User: The target is bacterial peptide deformylase, which removes the formyl group from newly made proteins.

Target sequence: MRCLAPSSGFGYYRSQSSYMTIRSIFTLESSILRQKSANVKDSEIGAKELNELIFDMQETMEKADGIGLAAPQVGVSKRVIIAELSGCIQAFINPRIISRSMRKIKVDEGCLSVPNVFGFVKRSKSIKLSALDQNWNKIKKTFSGLDAVIIQHEIDHLDGILFIDKVEKFTRHQRL

The starting design is a 71-residue minibinder: SRAQAPSALRTFKNLSRIIERRGTPASNRIYDRLMREFELFEAAGGGKDEPALQRFRRAIARANREFFALP

In silico complex, binder last:
Amino acid sequence: MRCLAPSSGFGYYRSQSSYMTIRSIFTLESSILRQKSANVKDSEIGAKELNELIFDMQETMEKADGIGLAAPQVGVSKRVIIAELSGCIQAFINPRIISRSMRKIKVDEGCLSVPNVFGFVKRSKSIKLSALDQNWNKIKKTFSGLDAVIIQHEIDHLDGILFIDKVEKFTRHQRL
Amino acid sequence: SRAQAPSALRTFKNLSRIIERRGTPASNRIYDRLMREFELFEAAGGGKDEPALQRFRRAIARANREFFALP
Repeated sequence: MRCLAPSSGFGYYRSQSSYMTIRSIFTLESSILRQKSANVKDSEIGAKELNELIFDMQETMEKADGIGLAAPQVGVSKRVIIAELSGCIQAFINPRIISRSMRKIKVDEGCLSVPNVFGFVKRSKSIKLSALDQNWNKIKKTFSGLDAVIIQHEIDHLDGILFIDKVEKFTRHQRL
Repeated sequence: SRAQAPSALRTFKNLSRIIERRGTPASNRIYDRLMREFELFEAAGGGKDEPALQRFRRAIARANREFFALP
């Protein structure tokens, strides 16, 4: 299975409706967005709480029409991200970039925690990621293009970095 | 899986904006092809037809690879 899917074994009574599983998204004034998030400990791997967090982050991101989300954005200071990679949602636990390309690309980024703000940010075109996936398997995998951009953006959140810290040129926020 | 159509649409929305904002002849060709694939996807029922959904997902992946390979 190549995409994160709703847990069939854990949450058959978790409704497909969006009530009660949607978490509040914290905005740039919230101090949690500026903290370094804690590693998920071995004792937490596979626990009900971590599964619930990942599921709730997916529901929250989908409702907000986003393609990435980090746990601090929903008020949880843990190193967990989700990203929509090539049309599939993936979760990464304790993600770490272990190498990155010299070549960078500029992408007009936005963030659910900084509403109505967009700007060009330089990101590495390719990265090699070390993490646990949503099945608790260790992975080391290369991502490039949009997938690399999303992952770098979400990992920055785990280090208290917002994309606006890296913007080279803000793009026009339109509300004519 | 079962959430693939909404997921593909979110990726399409963000990727198409990024490609359009580049605005070069090469990126515009990629954009036009992706828009054509989106039109075909909508005409097939917007995710109700599984083969059309998978074609659309492949078109998104192709546009992503081609765009980020541009100089």

What is the site like?

Reply: It combines acidic target residues (E62, D65, E84, D108) with hydrophobic ones (I67, I105, V107, L146), facing the binder's first and third helices. Every structure and binding outcome here comes from computation rather than measurement.

User: The starting design is our baseline. Binder S7 hydrogen-bonds to target E84 and the G87 backbone, while binder R17 makes a salt bridge and hydrogen bond with target D108. Assume S7L and R17K are introduced. Is binding predicted to drop?

Reply: Yes, sharply, and no reliable pose emerges. Leucine lacks serine's hydroxyl and lysine offers fewer hydrogen bonds than arginine, so either mutation could be responsible.

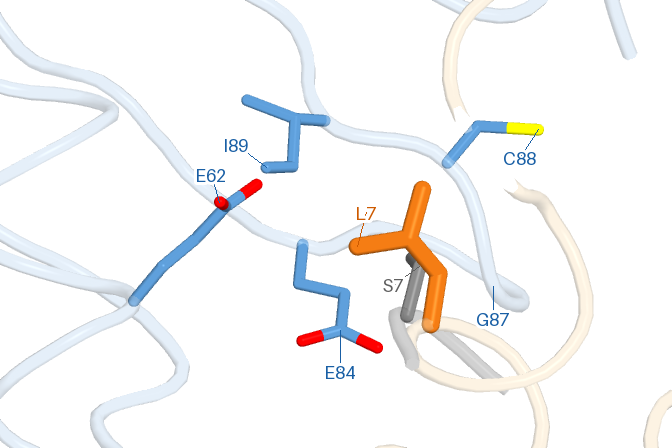
S7L, with the old side chain gray, the new one orange, and target residues including E84 and G87 blue. These views use one predicted model apiece and draw its polar contacts as dashes; a bond that most other predictions lack is treated as absent in the text.

User: Binder I18 rests against target V107. Would you keep I18R or drop it?

Reply: Drop it; predicted binding suffers greatly, and the binder's placement becomes uncertain. A charge probably fits poorly against valine.

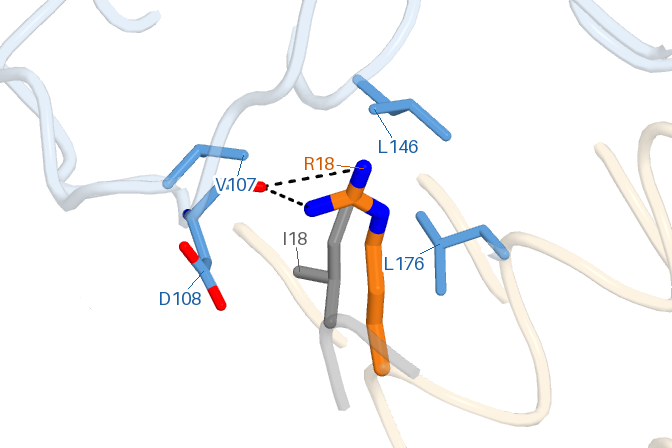
I18R with target V107, D108 and L146.

User: Binder N14 lies against target I67. Is N14H better, worse or the same as the baseline?

Reply: Far better in the prediction, so it becomes the baseline. Histidine retains the I67 contact and hydrogen-bonds to the target's D65 backbone; its ring plausibly suits both jobs. Binder S7 also gains a bond to the target's C88 backbone, and binder F68 reaches target V149.

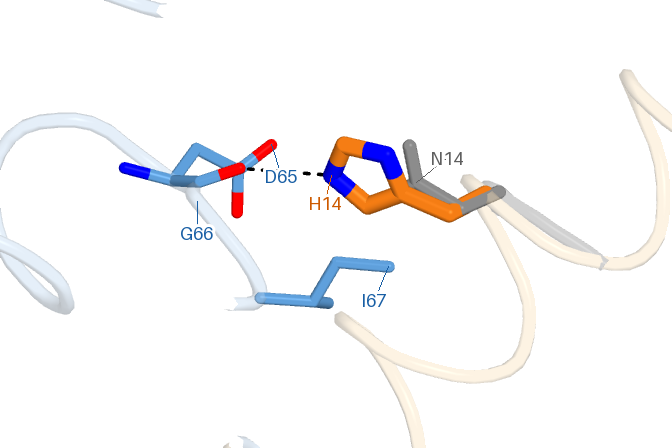
N14H with target D65, G66 and I67.

User: Binder R2, in helix 1, and P51, in helix 3, make no lasting target contact. Classify R2E with P51A as affinity-enhancing, affinity-reducing or neutral.

Reply: Affinity-enhancing, as modelled, and both join the baseline. Neither new residue engages the target, but binder R21 now meets target F120, and binder F67 meets target I105. The effect may be indirect, perhaps through alanine steadying the helix, though the trial isolates neither mutation.

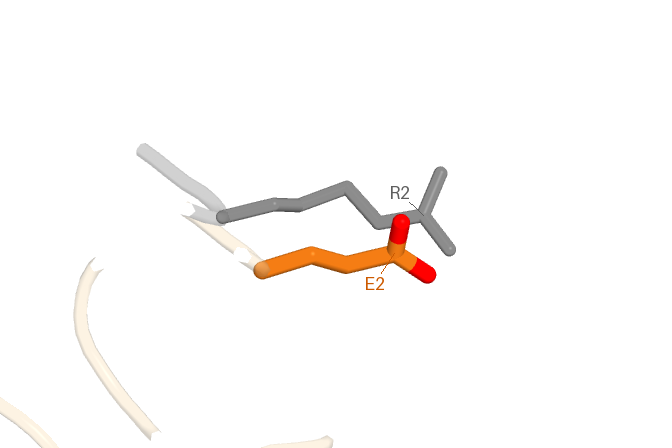
R2E, with no target residue close enough to draw.

User: Binder R22 grazes target I105, and binder A69 grazes target K125. Is R22K with A69S neutral for binding?

Reply: No, it's predicted to be detrimental. Serine still brushes K125, while lysine has no stable partner. The binder's recently gained R21 and F67 contacts disappear, as does its L70 backbone bond to target K125. Together these losses may explain the decline.

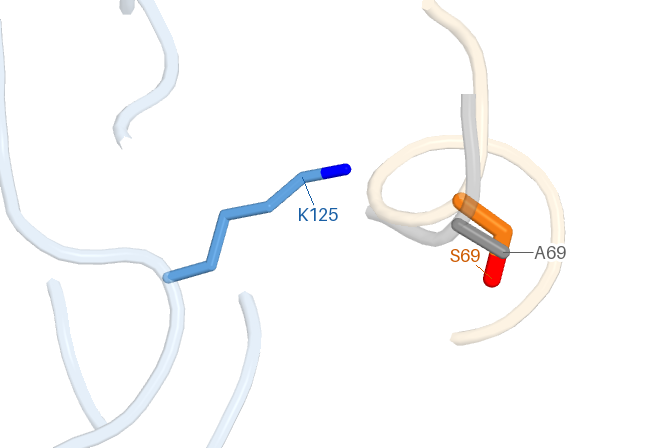
A69S with target K125.

User: Binder R10 forms salt bridges with target E62 and E84, and binder L15 sits against target L146. If we make R10N and L15R, do we lose affinity?

Reply: Yes, predicted affinity falls steeply, leaving no dependable pose. Removing charge beside the acids and adding it beside a leucine are both plausible causes.

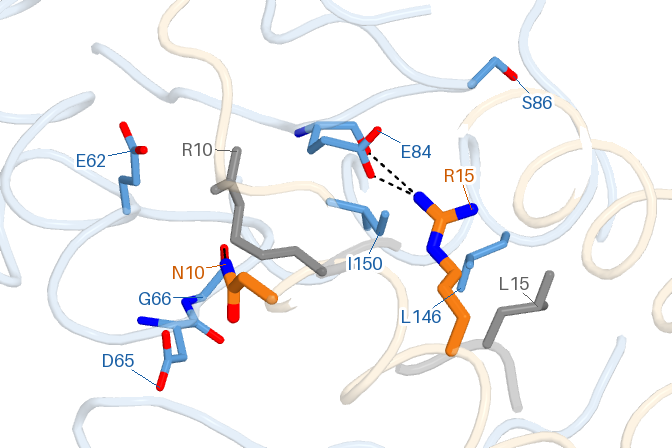
R10N and L15R with target E62, D65, E84 and L146.

User: Binder K13 pairs with target D65, and binder F68 covers target I105, V107, G145, L146 and V149. Assume K13R and F68L are introduced. Is binding predicted to drop?

Reply: Yes, heavily, with no convincing placement. Arginine preserves the charge, so I suspect leucine cannot cover the patch as the ring does, but neither mutation is tested alone.

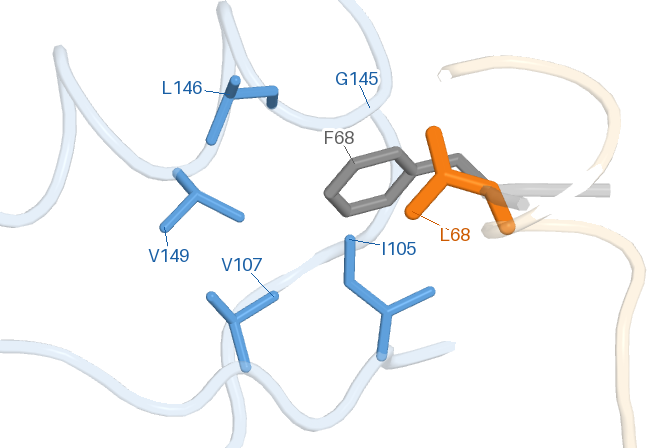
F68L with target I105, V107, L146 and V149.

User: Would you keep or drop R10W with A69N, replacing the arginine at target E62 and E84 and the alanine near target K125?

Reply: Drop it; computed binding is far worse and the pose is unresolved. Tryptophan may be too bulky among those acids, although A69N could contribute.

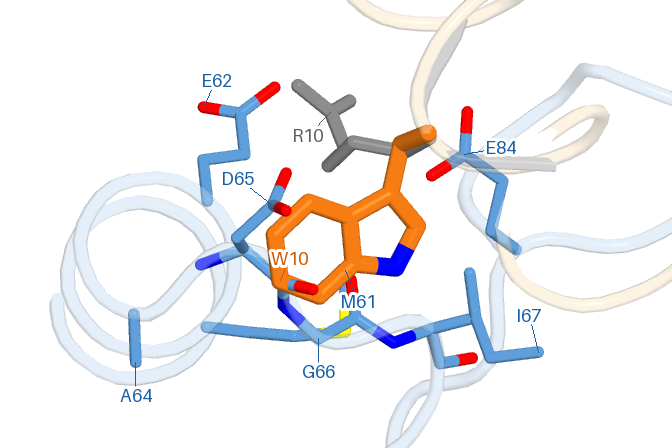
R10W laid onto the earlier design's pose, with target E62, D65, I67 and E84.

User: Binder L15 touches target L146, whose backbone hydrogen-bonds to binder N64. Is L15I with N64T better, worse or the same?

Reply: Far worse by prediction, with no trustworthy pose. Both replacements branch close to the backbone, which could disturb their helices or the fit around L146.

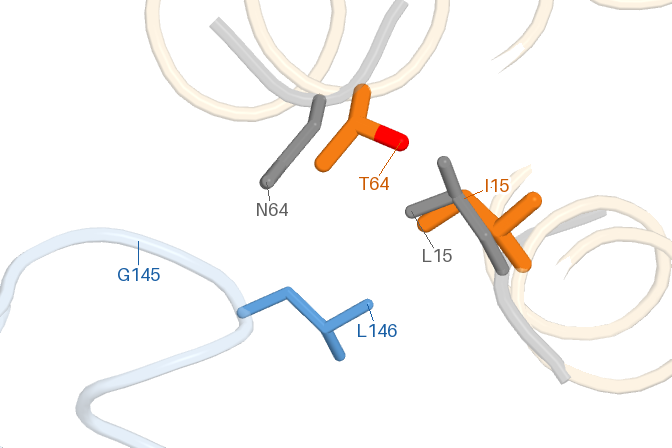
N64T and L15I with target G145 and L146.

User: L15A alone trims the leucine that meets target L146. How would you classify its effect on affinity?

Reply: Strongly affinity-reducing, as modelled. Alanine loses the contact, binder N64 loses its bond to L146, and binder R21 and F67 let go of target F120 and I105. The leucine apparently supports the wider interface.

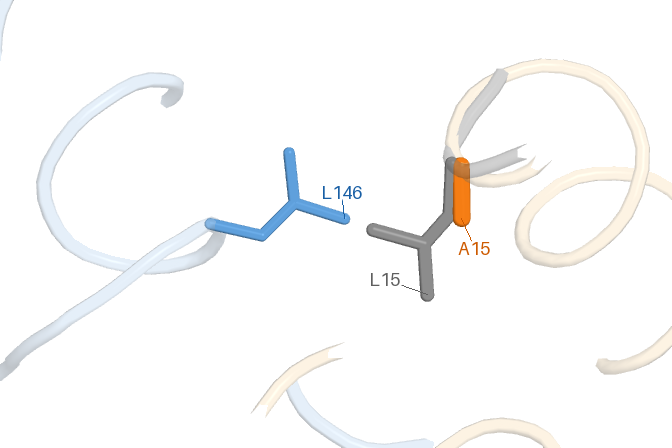
L15A with target L146.

User: Binder R10 lies against target D65 besides bridging to target E62 and E84. Is R10H neutral?

Reply: Yes, roughly neutral in the prediction, so the baseline stays. The pose shifts, and histidine hydrogen-bonds to target D65 and touches target I67. Binder S7 loses its hydrogen bonds and K13 its salt bridge, while binder T11 bonds to target E84. New contacts seem to offset the losses, so arginine is replaceable here.

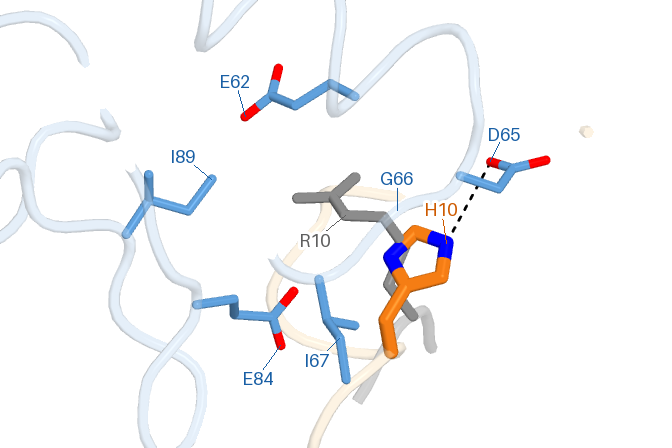
R10H with target E62, D65, I67 and E84.

User: Binder H14 contacts target I67 and the D65 backbone. If we make H14N, do we lose affinity?

Reply: Yes, a large loss is predicted. The binder shifts, asparagine only skims target I67 and L176, and binder R17 loses its bonds to target D108. Despite new contacts from binder S7 and T11, the reversal suggests that histidine helps hold the favorable pose.

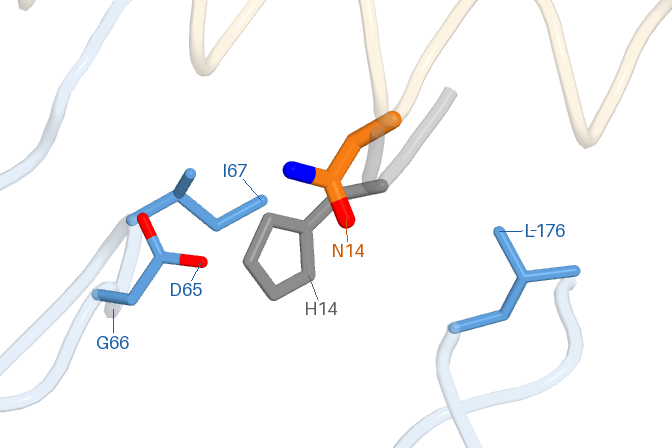
H14N with target D65, I67 and L176.

User: Assume R10A and L15K replace the side chains facing target E62 and E84, and target L146, respectively. Is binding predicted to drop?

Reply: Yes, severely, and no clear pose remains. Alanine cannot form salt bridges and lysine brings charge to a hydrophobic contact; either may matter.

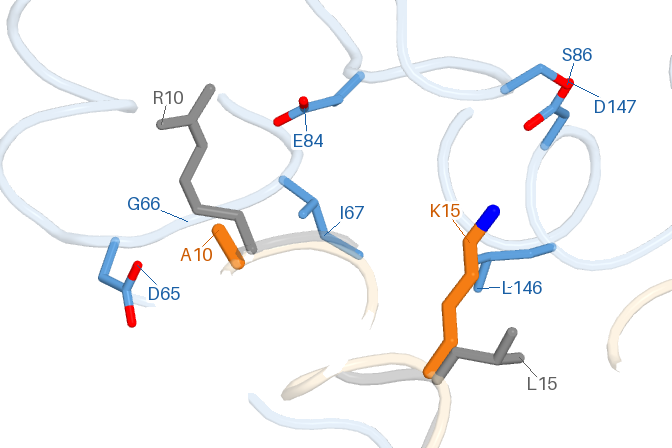
R10A and L15K laid onto the earlier design's pose, with target D65, E84 and L146.

User: Would you keep or drop L15H, again opposite target L146?

Reply: Drop it; predicted binding suffers badly, and the binder cannot be placed reliably. A polar ring is probably a poor substitute for leucine's hydrophobic fit.

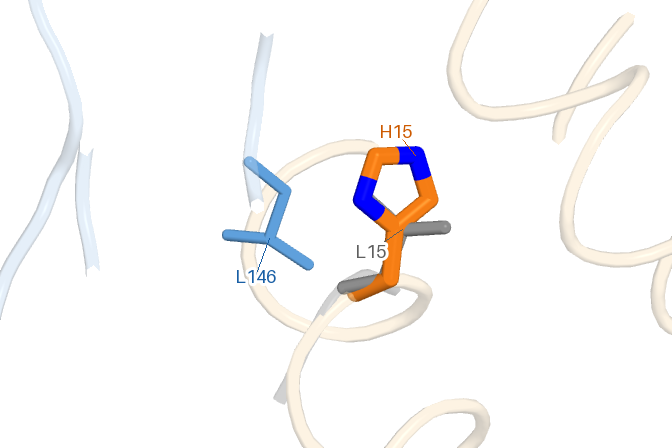
L15H with target L146.

User: Binder L70, in a loop, hydrogen-bonds through its backbone to target K125. Is L70A better, worse or the same?

Reply: About the same, as computed, so the baseline stands. That bond disappears, and binder R22 replaces binder F67 against target I105. The leucine side chain seems to contribute little.

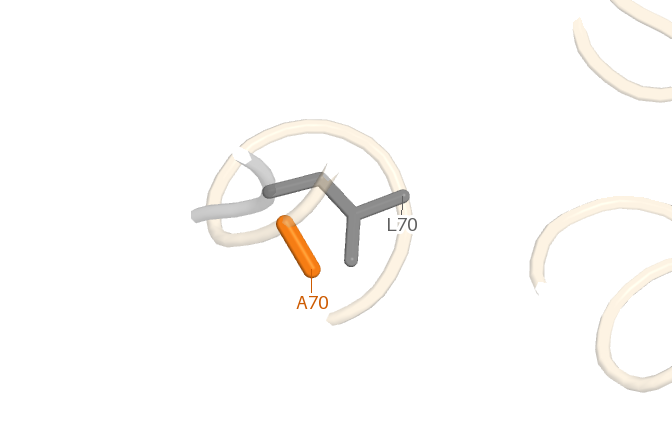
L70A, with no target residue near enough to show.

User: In helix 3, binder Q54 has no regular target partner, and binder R57 brushes target S86 and G87. Classify Q54M with R57S.

Reply: Strongly affinity-reducing in the prediction. Neither new residue holds a target contact, and the contacts don't explain so large a loss.

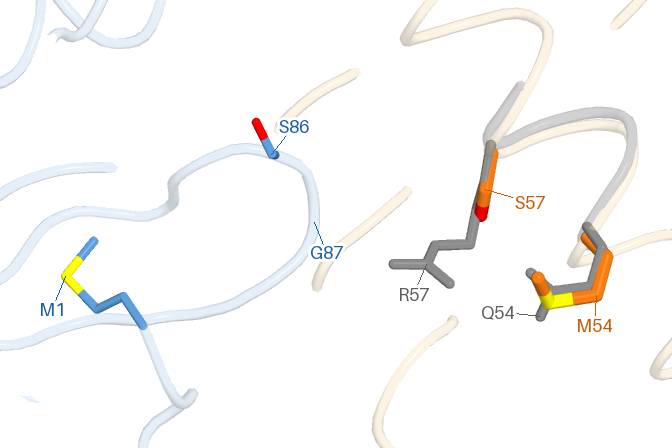
R57S and Q54M with target M1, S86 and G87.

User: Binder T11 lightly touches target I67, E84, G87 and L146. Is T11I neutral?

Reply: No, it's predicted to be beneficial, and it joins the baseline. Isoleucine settles against target E84, probably filling space that the smaller threonine leaves open.

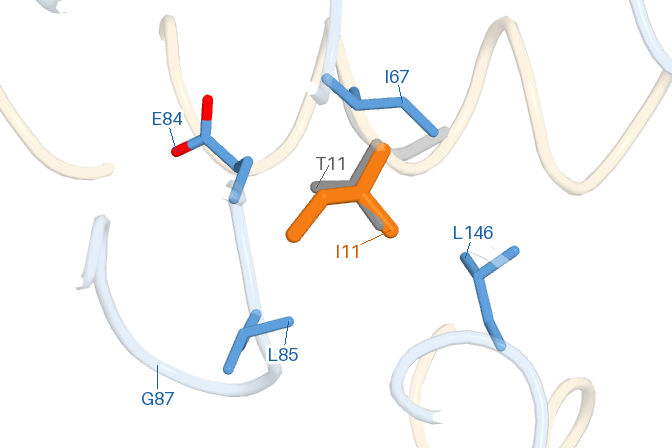
T11I with target I67, E84, G87 and L146.

User: Which design is best overall?

Reply: The one carrying R2E, T11I, N14H and P51A, predicted to bind far better than the start: SEAQAPSALRIFKHLSRIIERRGTPASNRIYDRLMREFELFEAAGGGKDEAALQRFRRAIARANREFFALP

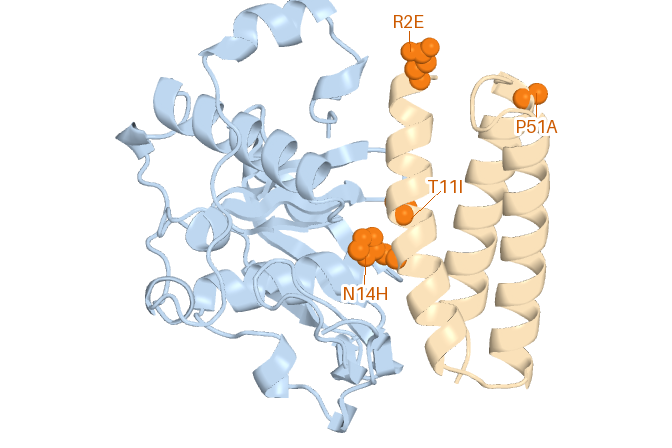
The final complex, with the target pale blue, the binder pale orange, and side chains changed from the start as orange spheres.

User: What does this target want from a binder?

Reply: The predictions favor a hydrophobic center with polar contacts around it. Single mutations give the clearest evidence: the binder does best with histidine at 14 against target D65 and I67, leucine at 15 against target L146, and isoleucines at 11 and 18 against target E84 and V107, respectively.

Paired mutations suggest, less firmly, keeping binder F68's aromatic ring on the hydrophobic patch, the hydrogen-bonding side chains of binder S7 and N64, and basic K13 and R17 opposite target D65 and D108. Binder R21 also pairs with D108 but is untested. Position 10 accepts arginine or histidine, and position 70 tolerates alanine.

The predictions disfavor shrinking binder L15 or making it polar, putting arginine at 18, and returning to asparagine at 14. They also argue for care at the margins, since changing binder Q54 and R57 together is costly despite their scant contact with the target.